Designing a minibinder against SecB

The target was the preprotein translocase subunit SecB from a Terrabacteria group bacterium, or possibly one domain of it.

Target sequence: MKFNIVAPGIELVGATIKNLTVKNDIVDIEKDAKRSFGLTINEPYFETDDNGIFSIMNIDFEIEVEQSEKHKFIMELSLEGAFLSEGSISEKKFKQLVAVNGAAAIIGIARGKIETLTANIFNNGKIVIPFVNVIDYYKSME

Starting sequence of the 64-residue minibinder: MRLRLRIEEDPDDSIEIEIEFDPDDDGRGPQIIRLEIDRKDPEFKEKLLSMMGSFLAALAALFS

Computed backbone of the complex, before any changes:
Amino acid sequence: MKFNIVAPGIELVGATIKNLTVKNDIVDIEKDAKRSFGLTINEPYFETDDNGIFSIMNIDFEIEVEQSEKHKFIMELSLEGAFLSEGSISEKKFKQLVAVNGAAAIIGIARGKIETLTANIFNNGKIVIPFVNVIDYYKSME
Amino acid sequence: MRLRLRIEEDPDDSIEIEIEFDPDDDGRGPQIIRLEIDRKDPEFKEKLLSMMGSFLAALAALFS
Repeated sequence: MKFNIVAPGIELVGATIKNLTVKNDIVDIEKDAKRSFGLTINEPYFETDDNGIFSIMNIDFEIEVEQSEKHKFIMELSLEGAFLSEGSISEKKFKQLVAVNGAAAIIGIARGKIETLTANIFNNGKIVIPFVNVIDYYKSME
Repeated sequence: MRLRLRIEEDPDDSIEIEIEFDPDDDGRGPQIIRLEIDRKDPEFKEKLLSMMGSFLAALAALFS
């Protein structure tokens, strides 16, 4: 149906946490904490059959907060998204949509999951990964 | 092939952004684009948008 459309021609059909690790020595996040955010996008997998084109994309996230040598937070999250082609789009066009629009969707979902998870970990504070709104802005200009 | 984005926020309100782009696995090293932006820089928005544009261009080049 309609609420899973990432862009014309591509539908997100599933998003799954494949791995989550947390090591936390912070109670309240301080405003002057040093923060690091990383993500790694690996080459997506593609498969074509009679029903269309299917893809899996994995993005690995790493988040670190350091307030002092003894007060650090380290989080790793692996998120897998699954995509189906919609309509009669070409394989080339579908791959383009997965690469950009699919990745943006997974990153947006990860933002929500990280925010919720960290809000439940810290007594005060949460982590919202940076620049997701900028990615959505560039995507909307396509 | 893989694309890596890293963002580090320093206590002095600067942001360091690094994009690591590996277009093949046949022995060529990854290309790295690195930028540090002061949040008070009058061109902060333009520099951030340019860096995110580079990230999206790299993403499209690697995987489409």

The site combined a target strand, running from Lys34 to Asn42, with nearby loops and helical surfaces around Ala99 and Val134. The binder began with its first strand paired to that strand and its helix lying alongside. All structures and binding outcomes here were computed, and none was measured in an assay.

Trial 1. Applied together to the starting design, R2E and L59K were predicted to be highly detrimental to binding. Binder Arg2 had rested against target Thr40, and Leu59 among target Ile41, Ala99, Val100 and Ala103. The variant could not be placed reliably. Burying lysine in that nonpolar patch was probably costly, but the charge reversal at position 2 could also have been responsible.

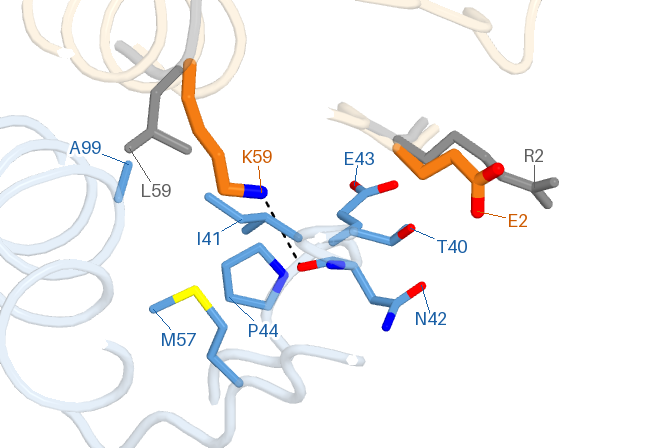
L59K and R2E near target Thr40, Ile41 and Ala99, with old side chains gray, new ones orange and target residues blue. The close-ups each come from a single predicted structure, whose polar contacts are dashed; the text goes by what most predictions agree on, which may be fewer bonds.

Trial 2. R4S pushed predicted binding upward and became the running best. Binder Arg4 had only grazed target Leu39 and Thr40, whereas serine sat against Thr40 and hydrogen-bonded to it. Binder Arg6 and Glu9 also gained contacts along the target strand, suggesting that the short polar side chain let the strands fit more closely.

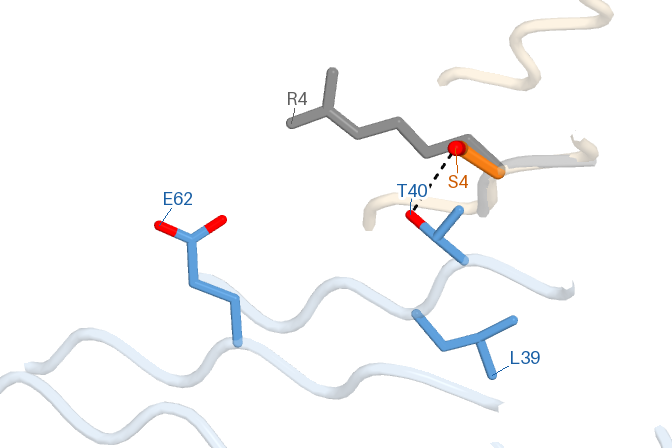
R4S beside target Leu39 and Thr40.

Trial 3. With L3Q installed, the design was modelled as a far inferior binder and was dropped. Binder Leu3 had shared a backbone hydrogen bond with target Ile41, and the variant had no dependable bound arrangement. Glutamine can make the same backbone bond, so the nonpolar side chain may have been needed to position the strand.

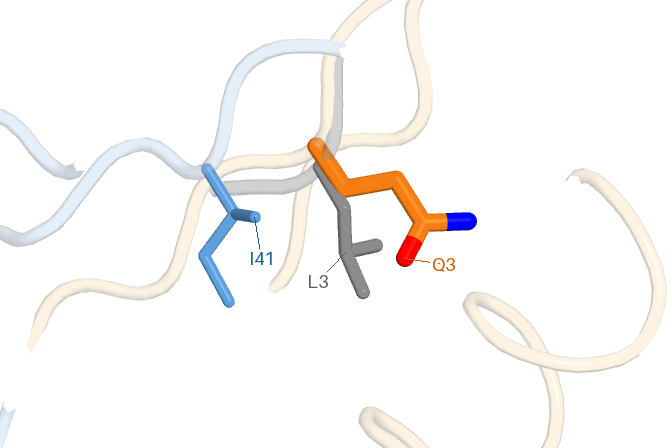
L3Q beside target Ile41.

Trial 4. F63V enhanced predicted binding and was carried forward. Binder Phe63 had covered target residues Ile41 to Pro44, plus Ala99. Valine nestled among Pro44, Phe46, Lys95 and Ala99, while binder Leu62 took over Ile41 and Glu43 and also reached Pro44. The smaller side chain apparently let both residues fit, although binder Ser4 and Ser64 lost some packing.

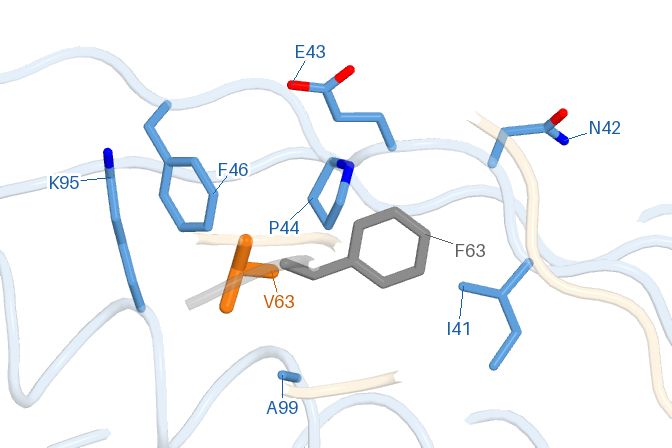
F63V among target Ile41, Pro44, Phe46, Lys95 and Ala99.

Trial 5. With R2K, L5F and R6L present, the binder's predicted hold loosened sharply, and the set was discarded. Binder Lys2 still touched target Thr40, and Phe5 kept leucine's contacts with target Leu39 and Phe131. Leu6, however, could not reproduce arginine's hydrogen bond to target Ser36 or its salt bridge to target Glu62, and binder Leu62 lost packing too. No single substitution could be blamed.

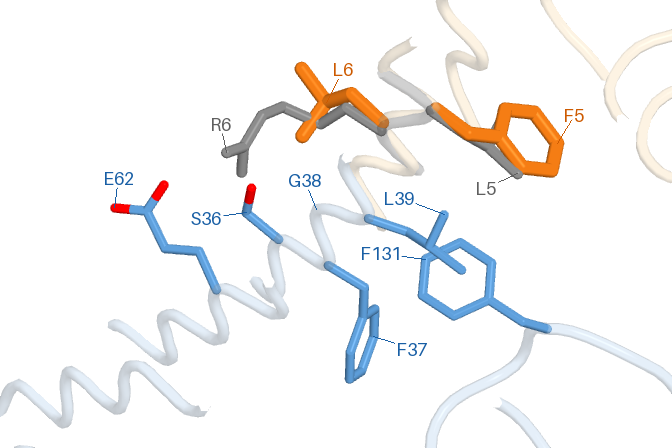
L5F and R6L near target Ser36, Leu39, Glu62 and Phe131.

Trial 6. Applied together, M1K and L49A were predicted to benefit binding, giving a new running best. Binder Lys1 kept methionine's backbone bonds to target Glu43 and also lay against that residue, a plausible place for a positive charge. Ala49 gave up leucine's contact with target Tyr137, which was evidently dispensable. The share of each substitution in the gain remained unknown.

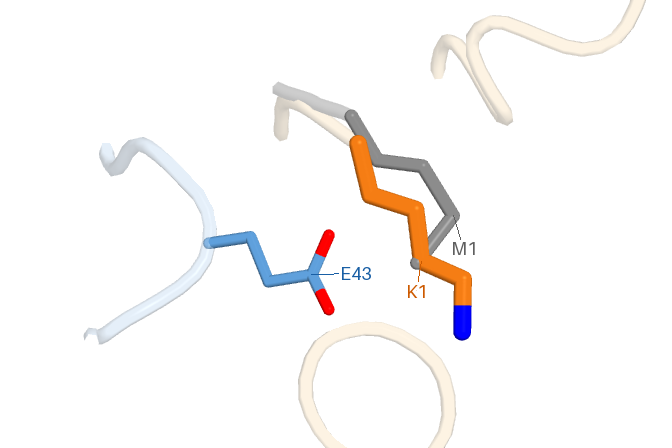
M1K beside target Glu43.

Trial 7. K1L with R6K pushed predicted binding steeply downward, and neither was kept. Binder Leu1 retained the backbone pairing with target Glu43 but lost another hydrogen bond to it. Lys6, though still positive, made neither of arginine's bonds to target Ser36 and Glu62, perhaps because it offers less reach and fewer hydrogen-bond donors. Either change could have mattered.

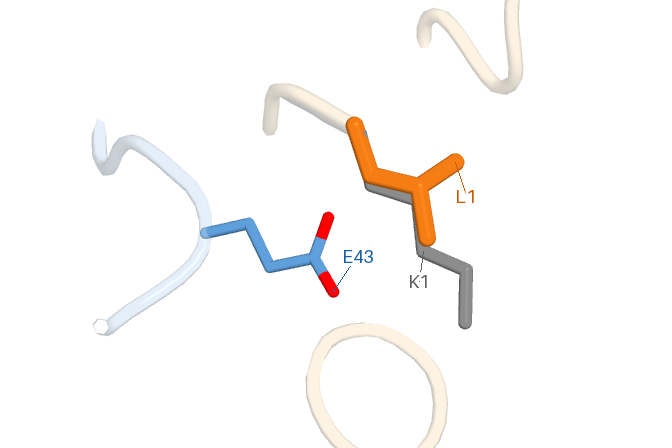
K1L beside target Glu43.

Trial 8. With E46A installed, the design was predicted to be an equivalent binder, so the running best stood. Neither glutamate nor alanine at this position in the binder's helix touched the target consistently, which fitted the lack of effect.

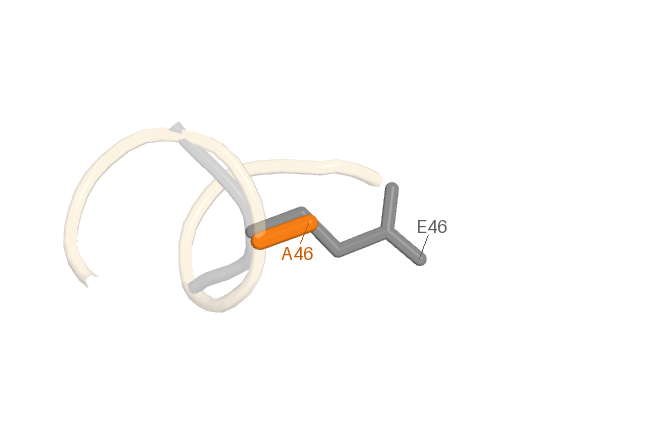
E46A, with no target residue close enough to be drawn.

Trial 9. E20F diminished predicted binding and was set aside. Position 20, on the binder's second strand, had no lasting target contact with either residue, so the contacts did not explain the loss. An effect on the binder's own fold was possible.

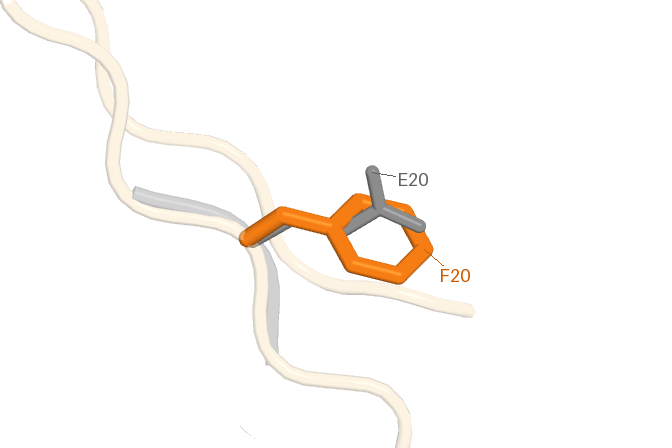
E20F, with no target residue near enough to show.

Trial 10. With L56Y present, the binder's predicted hold stayed about the same, and leucine was retained. Binder Leu56 had leaned on target Tyr138, whereas tyrosine met target Val100. One nonpolar contact seemed simply to replace another.

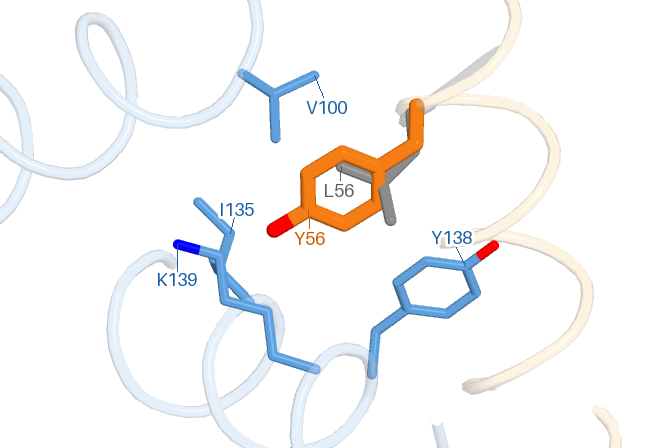
L56Y near target Val100, Ile135 and Tyr138.

Trial 11. Applied alone, R2L was predicted to be severely detrimental and was rejected. In the running best, binder Arg2 lay across target Thr40 and hydrogen-bonded to target Asn42. With leucine, no convincing complex emerged. This isolated change suggested that a long side chain able to donate hydrogen bonds suited this polar stretch.

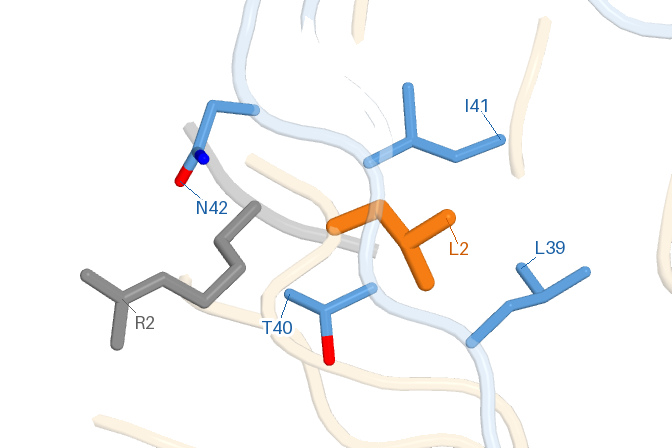
R2L near target Thr40 and Asn42, with the variant laid onto the earlier design's pose.

Trial 12. P11A left predicted binding essentially where it was and was not adopted. Alanine touched target Asp32 just as proline had, so this binder loop did not appear to need proline's rigidity. Elsewhere, target Phe131 traded its contact with binder Ile7 for contacts with Met52 and Phe55.

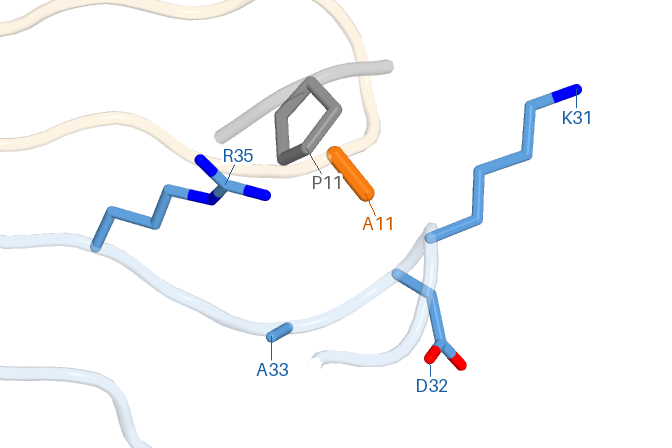
P11A near target Asp32 and Ala33.

Trial 13. With R6E, E8R and F55R installed, the design was modelled as a much poorer binder and was abandoned. Its position on the target was uncertain. R6E put a negative charge where arginine had paired with target Glu62, and E8R reversed the charge next to target Ser36. F55R introduced a charge where phenylalanine had skimmed target Leu39, Ile41 and Ile135. Repulsion and charge burial were both plausible causes.

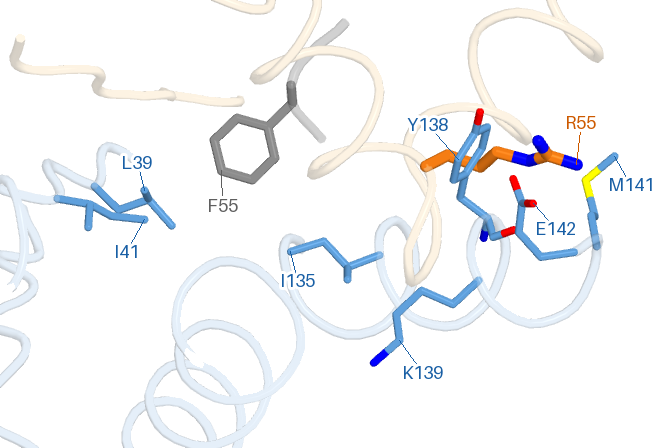
F55R near target Leu39, Ile41 and Ile135, with the variant superimposed on the earlier design's pose.

Trial 14. R2L, K45M and L59V together greatly diminished predicted binding and were not kept. Binder Leu2 formed a backbone bond with target Ile41, while Lys1 left target Glu43 for Thr40, suggesting that the strand's end had slipped. Val59 kept target Ala99 but exchanged Val100 for Ile41, and Met45 remained peripheral. Given trial 11, R2L could have been enough to cause the loss.

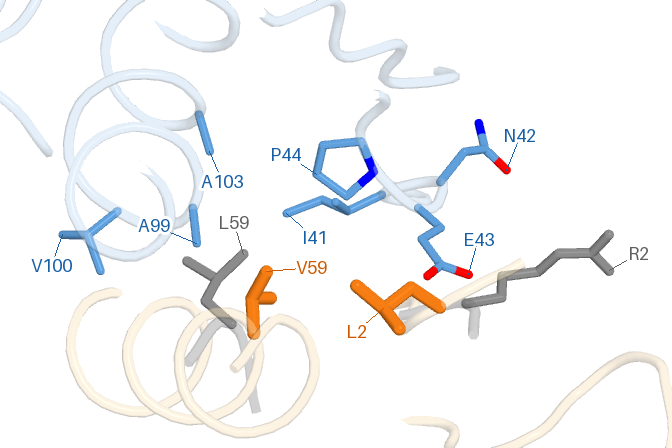
R2L and L59V near target Ile41, Asn42, Glu43, Ala99 and Val100.

Trial 15. With R28S, P30R and G53S present, the binder's predicted hold was about unchanged, as was the running best. These two loop positions and one helix position in the binder had no persistent target contact before or after.

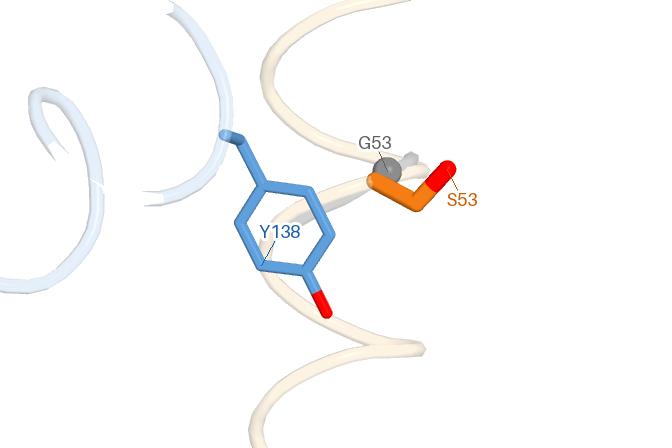
G53S near target Tyr138.

Trial 16. Applied to the running best, S4Y was predicted to be neutral and was not retained. Binder Tyr4 only brushed target Gly38, Leu39 and Thr40, losing serine's hydrogen bond, and binder Arg6 lost its bonds to target Ser36 and Glu62. Those bonds therefore seemed less than essential, a caution against blaming position 6 alone for earlier losses.

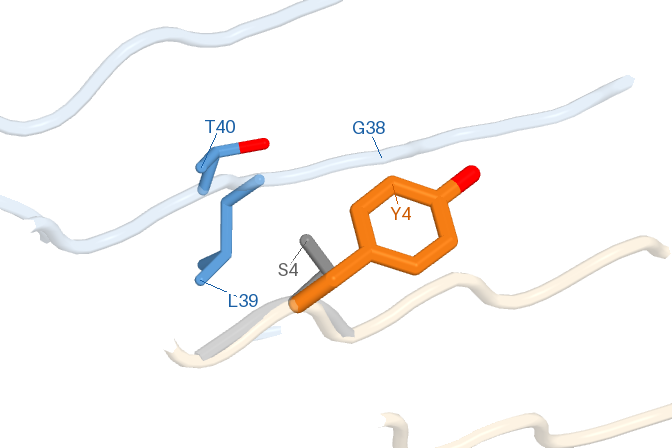
S4Y beside target Gly38, Leu39 and Thr40.

Trial 17. D13G, K45P and S54I together moved predicted binding upward and were carried forward. None of the new residues engaged the target steadily, and binder Lys45's faint contact with target Tyr137 disappeared. Binder Leu59 gained contact with target Ala103, hinting at a better-seated helix, but the contacts did not reveal which substitution helped.

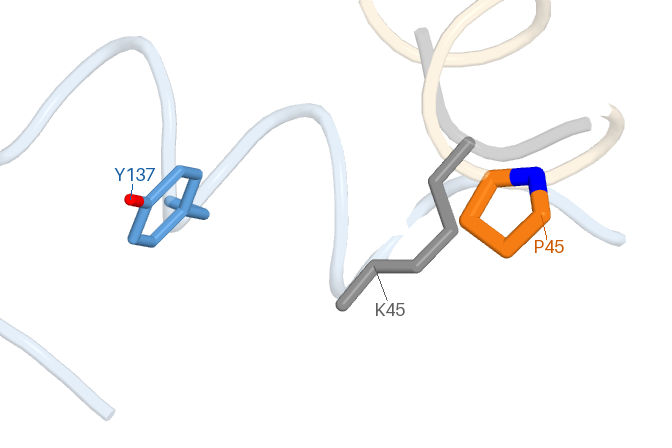
K45P near target Tyr137.

Trial 18. With K1V, S4L and V63D installed, the design was predicted to be a far weaker binder and was discarded. Binder Val1 kept only the backbone pairing with target Glu43, and Leu4 lost the hydrogen bond to target Thr40. Asp63 left valine's largely nonpolar pocket, merely grazing target Lys95, while binder Leu62 lost target Glu43 and Pro44. The charge at position 63 was a likely contributor, though it was not tested alone.

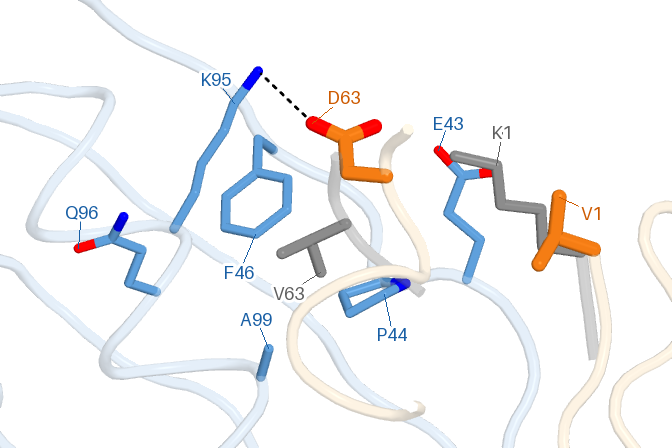
V63D and K1V near target Glu43, Pro44, Phe46, Lys95 and Ala99.

The overall best design came from trial 17 and carried M1K, R4S, D13G, K45P, L49A, S54I and F63V. It was predicted to bind far better than the starting design, with a confidently modelled interface.

Final sequence: KRLSLRIEEDPDGSIEIEIEFDPDDDGRGPQIIRLEIDRKDPEFPEKLASMMGIFLAALAALVS

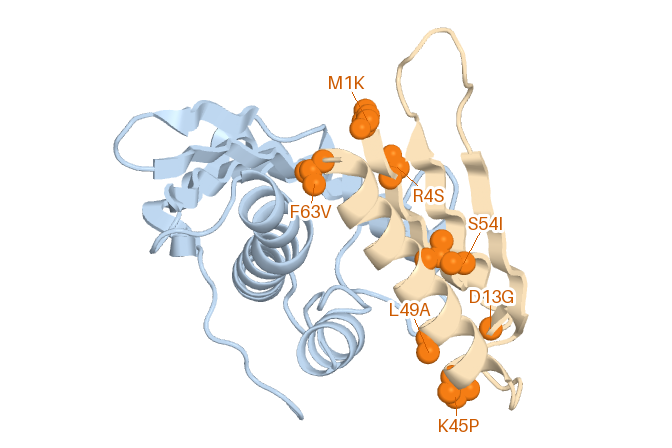
The final complex, with the target pale blue, the binder pale orange and side chains that differ from the start as orange spheres.

For this target, the predictions favored a strand whose backbone at binder positions 1, 3, 5, 7 and 9 paired with target Glu43, Ile41, Leu39, Phe37 and Arg35. Arg2 and Leu3 had the clearest support, since leucine at 2 or glutamine at 3 alone caused a large predicted loss. Serine outperformed arginine at 4, although tyrosine was tolerated. In the final model, nonpolar binder Leu5 and Ile7 met target Phe131, and acidic Glu8 and Asp10 formed salt bridges with target Lys34. Lys1 and Arg6 seemed prudent to keep, though neither was changed alone.

On the helix, the predictions favored nonpolar side chains: binder Met52, Phe55 and Leu56 against target Val134, Leu39 and Tyr138, Leu59 against Ala99, Val100 and Ala103, and Leu62 against Ile41 and Pro44. Position 63 preferred compact valine to phenylalanine. They argued against phenylalanine at binder position 20 and, less conclusively because other substitutions came along, against charges at 55, 59 or 63.